The target is the ribosomal-processing cysteine protease Prp from Lentilactobacillus parabuchneri.

Target sequence: MIQIQVNRTRKTTTIRLWGHSGLASYGHDIVCSAISIMMAQLRDYLSCAEAKDDGSEVSIVAKNLDTGDERLIEAFIGTALQVEAQYPKNVKVVIVHDG

Starting binder, a 70-residue minibinder: SKEERETRRKEHAKHVIKFLEQLAKENPEFKEEAEELKKEARKINEDNIVEFVVKLNAFIAKVLLKPKES

Every structure and binding effect described here is computed, not measured.

Problem: On the binder's first helix, Phe19 rests against the target's Ser33, Ala34 and Ile37. On its third, Ile49 meets the target's Tyr45. Does F19G/I49L gain or lose affinity?

Solution: It is predicted to lose a great deal, and no reliable bound pose emerges. Glycine removes the whole ring and tends to destabilize helices, so it is a likelier culprit than the conservative leucine swap. The starting design remains the current lead.

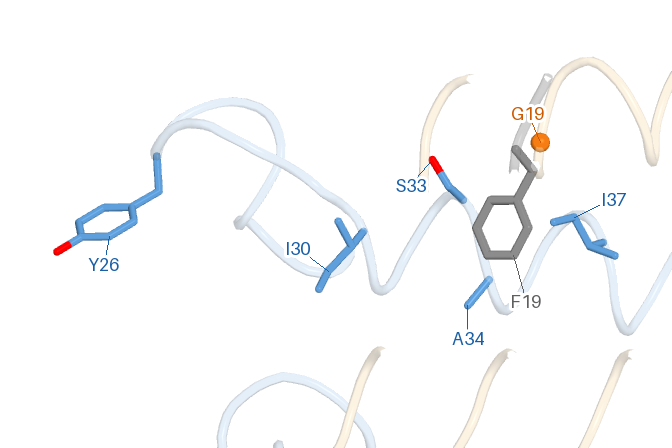
F19G near the target's Ile30, Ser33, Ala34 and Ile37, with the old side chain gray, the new one orange and target residues blue. Here and below, any dashes link polar atoms that lie close in one sampled model; the text counts only contacts that most of the models share.

Problem: The binder's Val16 touches the target's Ile37, and Ile49 touches its Tyr45. Does V16A/I49V hold the target more firmly than the current lead does?

Solution: No, about as firmly in the model, so the lead stays. Ala16 only grazes Ile37, while Val49 still reaches Tyr45. Both positions seem to tolerate a little trimming.

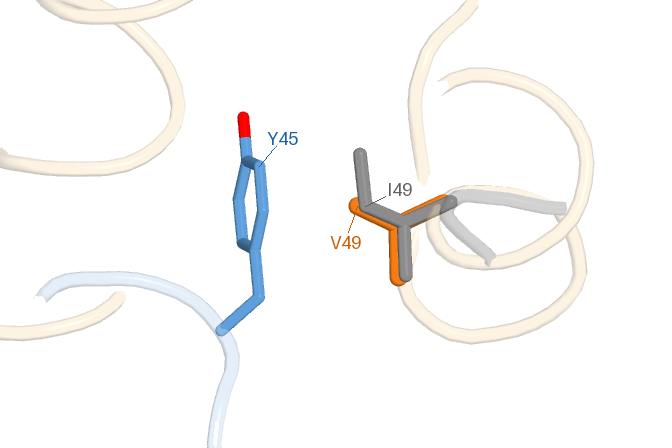
I49V beside the target's Tyr45.

Problem: His12, on the binder's first helix, lies against the target's Ala40, Gln41 and Tyr45. Is H12Q harmful or helpful?

Solution: Helpful, the prediction says, and this mutant becomes the current lead. Gln12 hydrogen-bonds to the target's Gln41, Asp44 and the backbone of Ala40, while still touching Tyr45. The binder's Leu56, Asn57 and Ile60 also pick up contacts. A flexible side chain may fit this partly polar patch better than a rigid ring.

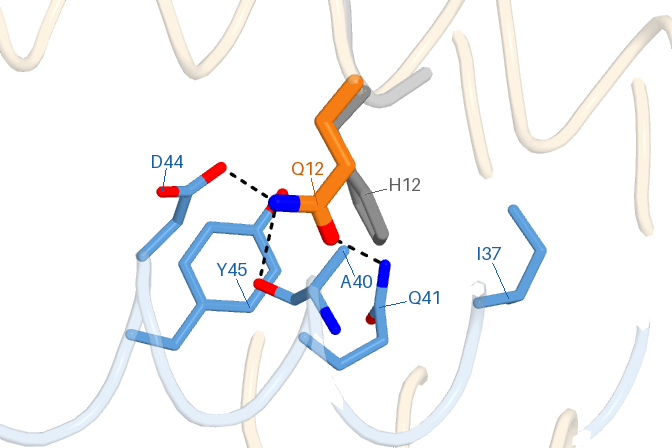
H12Q among the target's Ala40, Gln41, Asp44 and Tyr45.

Problem: The binder's Val16 and Phe19 share the target's Ile37, and Phe19 also covers Ile30, Ser33 and Ala34. Should we worry that V16Y/F19L might wreck binding?

Solution: Yes, binding is predicted to worsen sharply, and the pair is dropped. Tyr16 reaches the target's Ile37 and Gln41, but Leu19 keeps only Ile37, and the binder's Gln12 loses some packing. Lost coverage at 19 and crowding at 16 could both contribute.

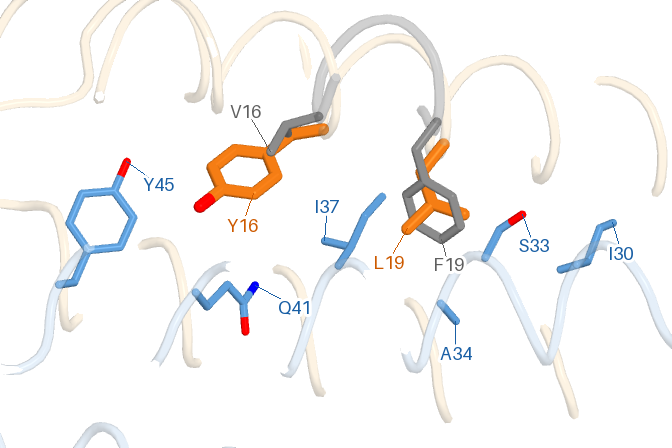
V16Y/F19L facing the target's Ile30, Ser33, Ala34, Ile37 and Gln41.

Problem: The binder's Gln12 hydrogen-bonds to the target's Ala40, Gln41 and Asp44, while His15 just brushes Ile37. Quick check on Q12M/H15E: gain, loss or wash?

Solution: A computed wash, so the lead is unchanged. Met12 lies against the target's Ala40, Gln41, Asp44 and Tyr45 without the hydrogen bonds, and Glu15 stays peripheral. Flexible shape may therefore matter as much as polarity at position 12.

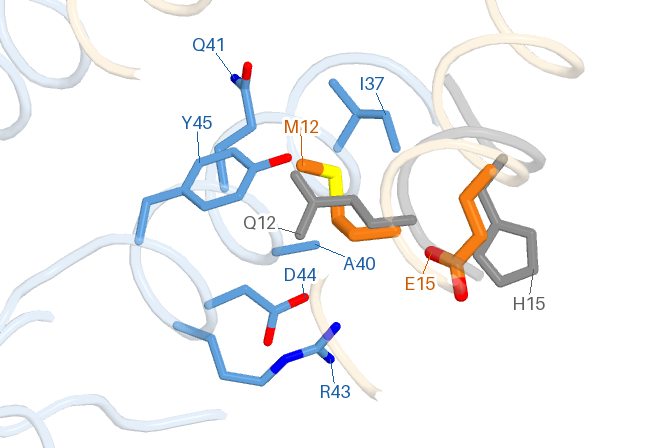
Q12M/H15E near the target's Ile37, Ala40, Gln41, Asp44 and Tyr45.

Problem: The binder's Phe19 spans the target's Ile30, Ser33, Ala34 and Ile37. Is F19S expected to enhance or reduce affinity?

Solution: It is expected to reduce it drastically, and is discarded. The model finds no convincing way to dock this mutant. With only one mutation, the loss belongs to position 19, presumably because a small polar serine cannot cover this largely nonpolar surface.

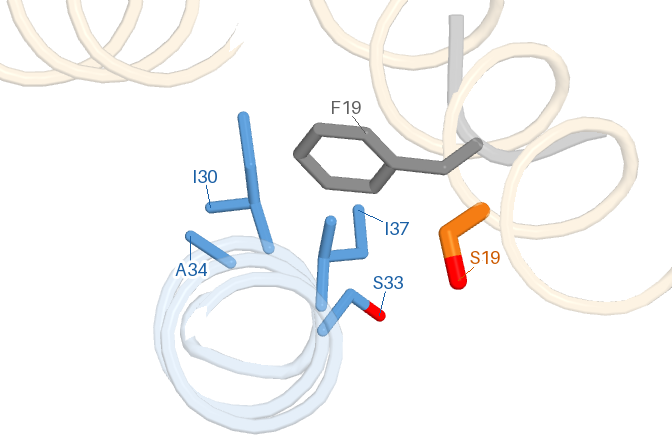
F19S opposite the target's Ile30, Ser33, Ala34 and Ile37.

Problem: Glu26, late in the binder's first helix, makes only glancing contact with the target's Ile30. Does E26W gain or lose affinity?

Solution: Neither; predicted affinity is about the same, and Glu26 stays. Trp26 does settle against Ile30, but extra hydrophobic bulk at this edge of the interface seems to add little.

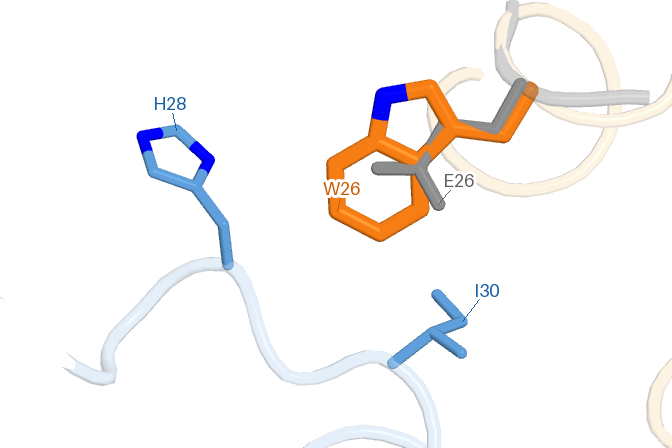
E26W near the target's His28 and Ile30.

Problem: Pro67, near the end of the binder's third helix, has no lasting contact with the target. Does P67L leave the target more firmly bound?

Solution: Yes, more firmly by prediction, making this the current lead. Leu67 reaches the target's Ile30, although the binder's Leu23 lets go of it. The new contact may help, as may removing a proline, which lacks the backbone NH that helices use for hydrogen bonding.

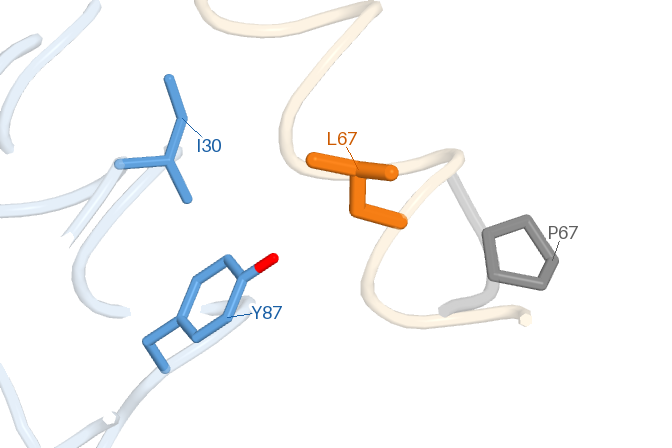
P67L near the target's Ile30 and Tyr87, with the old binder superimposed on the new pose.

Problem: The binder's Phe19 sits on the target's Ser33, Ala34 and Ile37, and Leu67 on its Ile30. Is F19Q/L67A harmful or helpful?

Solution: Very harmful in the model, so neither mutation is kept. Gln19 holds only the target's Ile37, and Ala67 scarcely reaches Ile30 and Tyr87. Both lose contacts, but the earlier serine result points to the missing ring as the main cause.

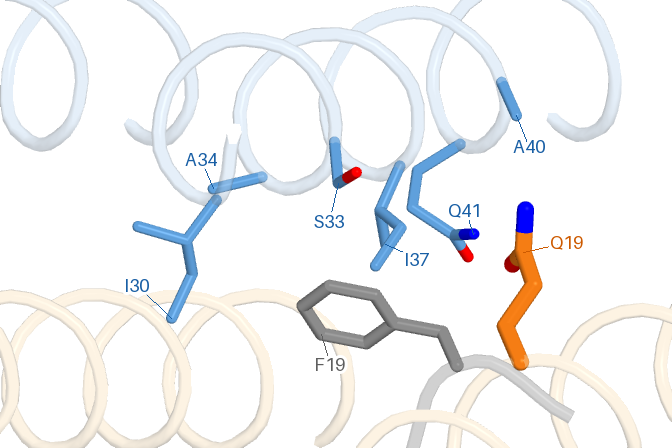
F19Q near the target's Ile30, Ser33, Ala34 and Ile37.

Problem: Asn45 sits in a binder loop and makes no steady contact with the target. Is there reason to fear that N45S spoils binding?

Solution: No, it is predicted to leave binding alone, and the lead stands. Ser45 is equally out of reach. The binder's Leu67 slips off the target's Ile30 at no evident cost, suggesting that this contact is not the whole reason for P67L's benefit.

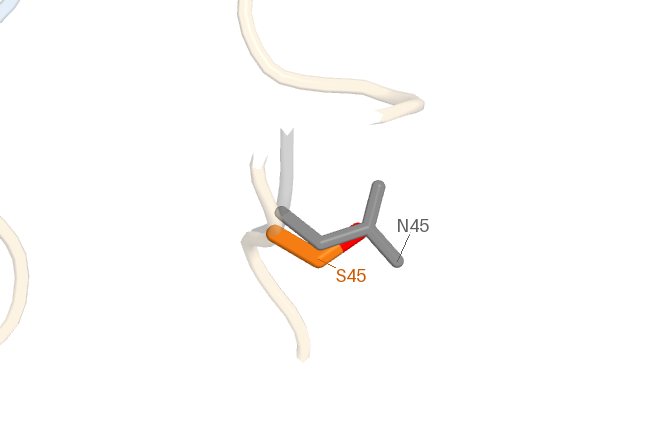
N45S, with no target residue close enough to show.

Problem: The binder's Ile49 touches the target's Tyr45, and Lys68, near its C-terminus, lies along the target's Gln86 and Tyr87. Is I49E/K68F a gain, a loss or a wash?

Solution: A predicted wash, and the pair is not kept. Glu49 and Phe68 meet the same partners as their predecessors, while other contacts come and go. Position 49 apparently need not be hydrophobic, and a ring at 68 brings no clear advantage.

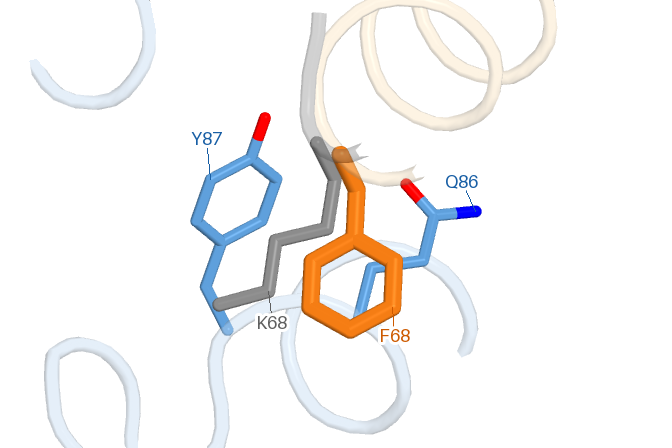
K68F beside the target's Gln86 and Tyr87.

Problem: The binder's Leu65 touches the target's Gln86 and makes a backbone hydrogen bond with it, while Lys68 contacts Gln86 and Tyr87. Should L65K/K68A enhance or reduce affinity?

Solution: It is expected to enhance it, and both mutations join the current lead. Lys65 keeps the packing on Gln86 without the hydrogen bond, while Ala68 touches Tyr87 and forms a backbone hydrogen bond with it. Helix-friendly alanine may let the tail sit closer, and lysine may suit polar Gln86, but their effects cannot be separated.

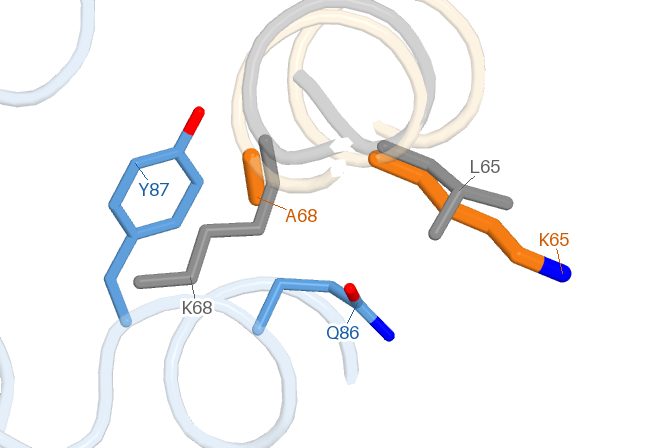
L65K/K68A beside the target's Gln86 and Tyr87.

Problem: Midway along the binder's third helix, Phe52 skims the target's Gln41, while Asn57 touches Thr79 and hydrogen-bonds to the backbone of Ala75. Does F52M/N57S gain or lose affinity?

Solution: It loses predicted affinity and is set aside. Met52 only brushes the target's Gln41 and Tyr45. Ser57 makes a backbone hydrogen bond with Thr79 but no longer reaches Ala75. Serine may be too short here, or losing Phe52 may unsettle the binder's own packing.

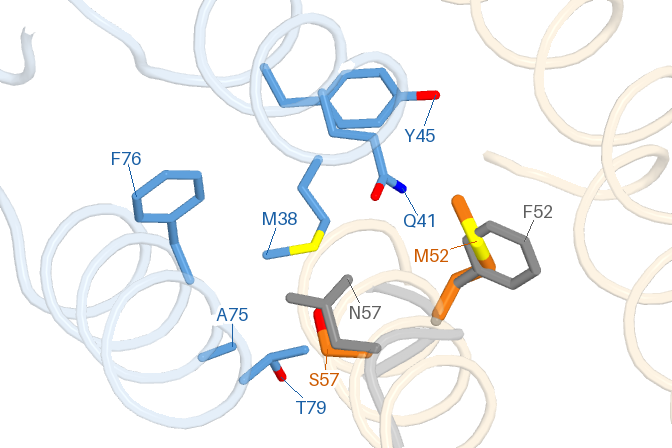
F52M/N57S near the target's Gln41, Tyr45, Ala75 and Thr79.

Problem: Gln22, on the binder's first helix, has no consistent target partner, and Ile49 rests on the target's Tyr45. Does Q22R/I49K grip more firmly than the current lead?

Solution: Yes, the modelled grip is firmer, and this mutant takes over as the current lead. Lys49 lies along Tyr45 and hydrogen-bonds to its backbone, while Arg22 lightly touches the target's Gly27 and Ser33. The binder's Arg9 also gains a hydrogen bond to the backbone of the target's Asp44. Lysine's long carbon chain and charged tip plausibly suit the site, though Arg22 may share the credit.

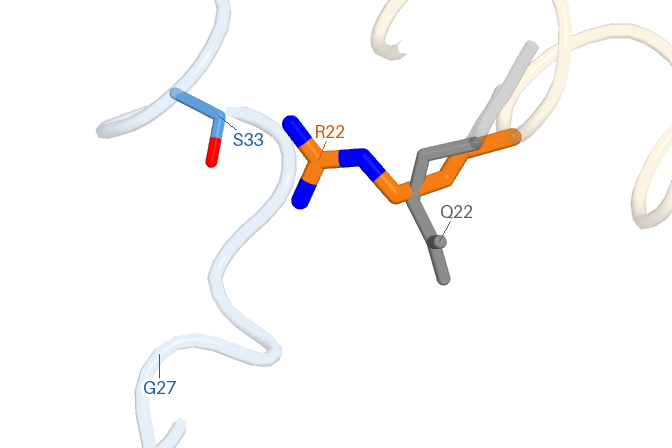
Q22R near the target's Gly27 and Ser33.

Problem: The binder's His15 sits at the fringe of the target's Ile37. Is H15M harmful or helpful?

Solution: Neither, going by the prediction, so His15 stays. Met15 makes fuller contact with Ile37, yet fares like the earlier glutamate mutant. This position seems too peripheral to matter much.

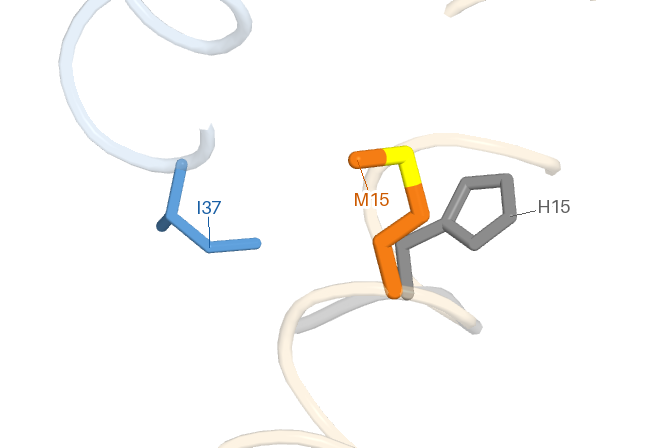
H15M beside the target's Ile37.

Problem: The binder's Val16 contacts the target's Ile37, and its loop residue Ile44 contacts the target's Tyr45. Should we worry about V16I/I44Y?

Solution: Yes, binding is predicted to worsen, and the lead is retained. Ile16 trades the target's Ile37 for Gln41, Tyr44 still meets Tyr45, and the binder's Arg9 loses its backbone hydrogen bond. Both mutants that enlarge position 16 fare badly, hinting at limited room, though each carries a second mutation.

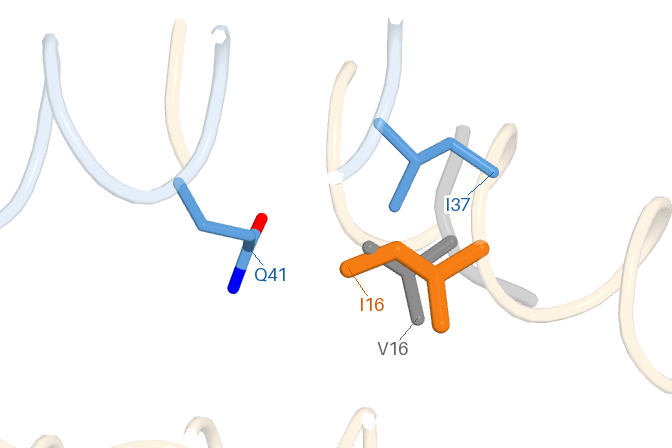
V16I near the target's Ile37 and Gln41.

Problem: On the binder's third helix, Val54 grazes the target's Arg71 and Ala75. Leu64 nestles among the target's Ile30, Val83 and Tyr87, with a backbone hydrogen bond to Tyr87. Gain, loss or wash for V54W/L64N?

Solution: A computed loss, so the pair is rejected. Trp54 lies on the target's Glu74 and Ala75 and hydrogen-bonds to the backbone of Arg71. Asn64 keeps its links to Tyr87 but loses Ile30 and Val83. A polar amide in that hydrophobic pocket probably costs more than the tryptophan recovers.

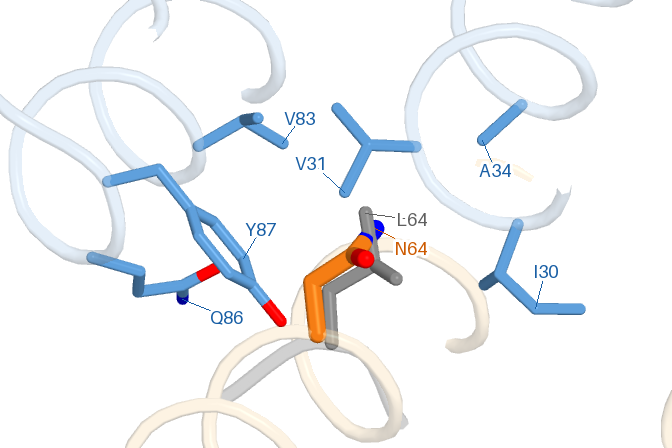
L64N among the target's Ile30, Val83 and Tyr87.

The best design overall carries H12Q/Q22R/I49K/L65K/P67L/K68A and is predicted to bind far better than the start, with a confidently modelled interface.

Final sequence: SKEERETRRKEQAKHVIKFLERLAKENPEFKEEAEELKKEARKINEDNKVEFVVKLNAFIAKVLKKLAES

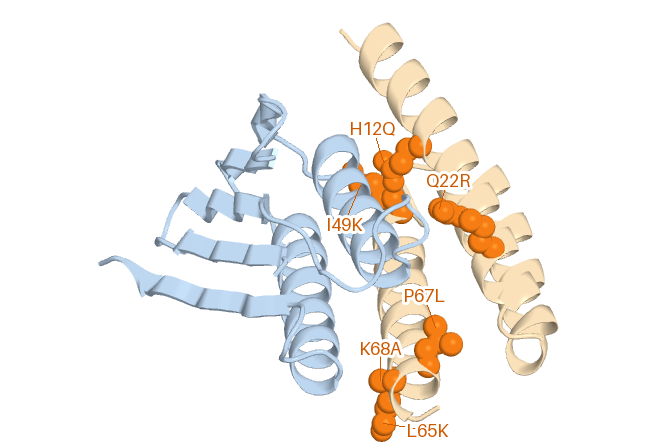
The final complex, with the target pale blue, the binder pale orange and the mutated side chains as orange spheres.

The predictions favor two hydrophobic anchors on the binder. The clearest is Phe19, spread over the target's Ile30, Ser33, Ala34 and Ile37: every mutant that replaces it fares far worse. The other, on less direct evidence, is Leu64 against the target's Ile30, Val83 and Tyr87.

Around the target's Ala40, Gln41, Asp44 and Tyr45, they favor flexible side chains, with glutamine at binder position 12 (methionine looks comparable) and lysine at 49, introduced alongside Arg22. At the tail, they favor leucine over proline at 67, and Lys65 with Ala68 beside the target's Gln86 and Tyr87. The final model also has the binder's Val50 and Val53 on the target's Leu72, and salt bridges from binder Arg8 and Glu51 to target Asp44 and Arg71, though none of these four binder positions is mutated.

The predictions argue against losing the ring at 19 and, more tentatively, against enlarging 16, making 64 polar, or replacing Phe52 and Asn57 together. Added hydrophobic contact at positions 15 and 26 brings no expected gain.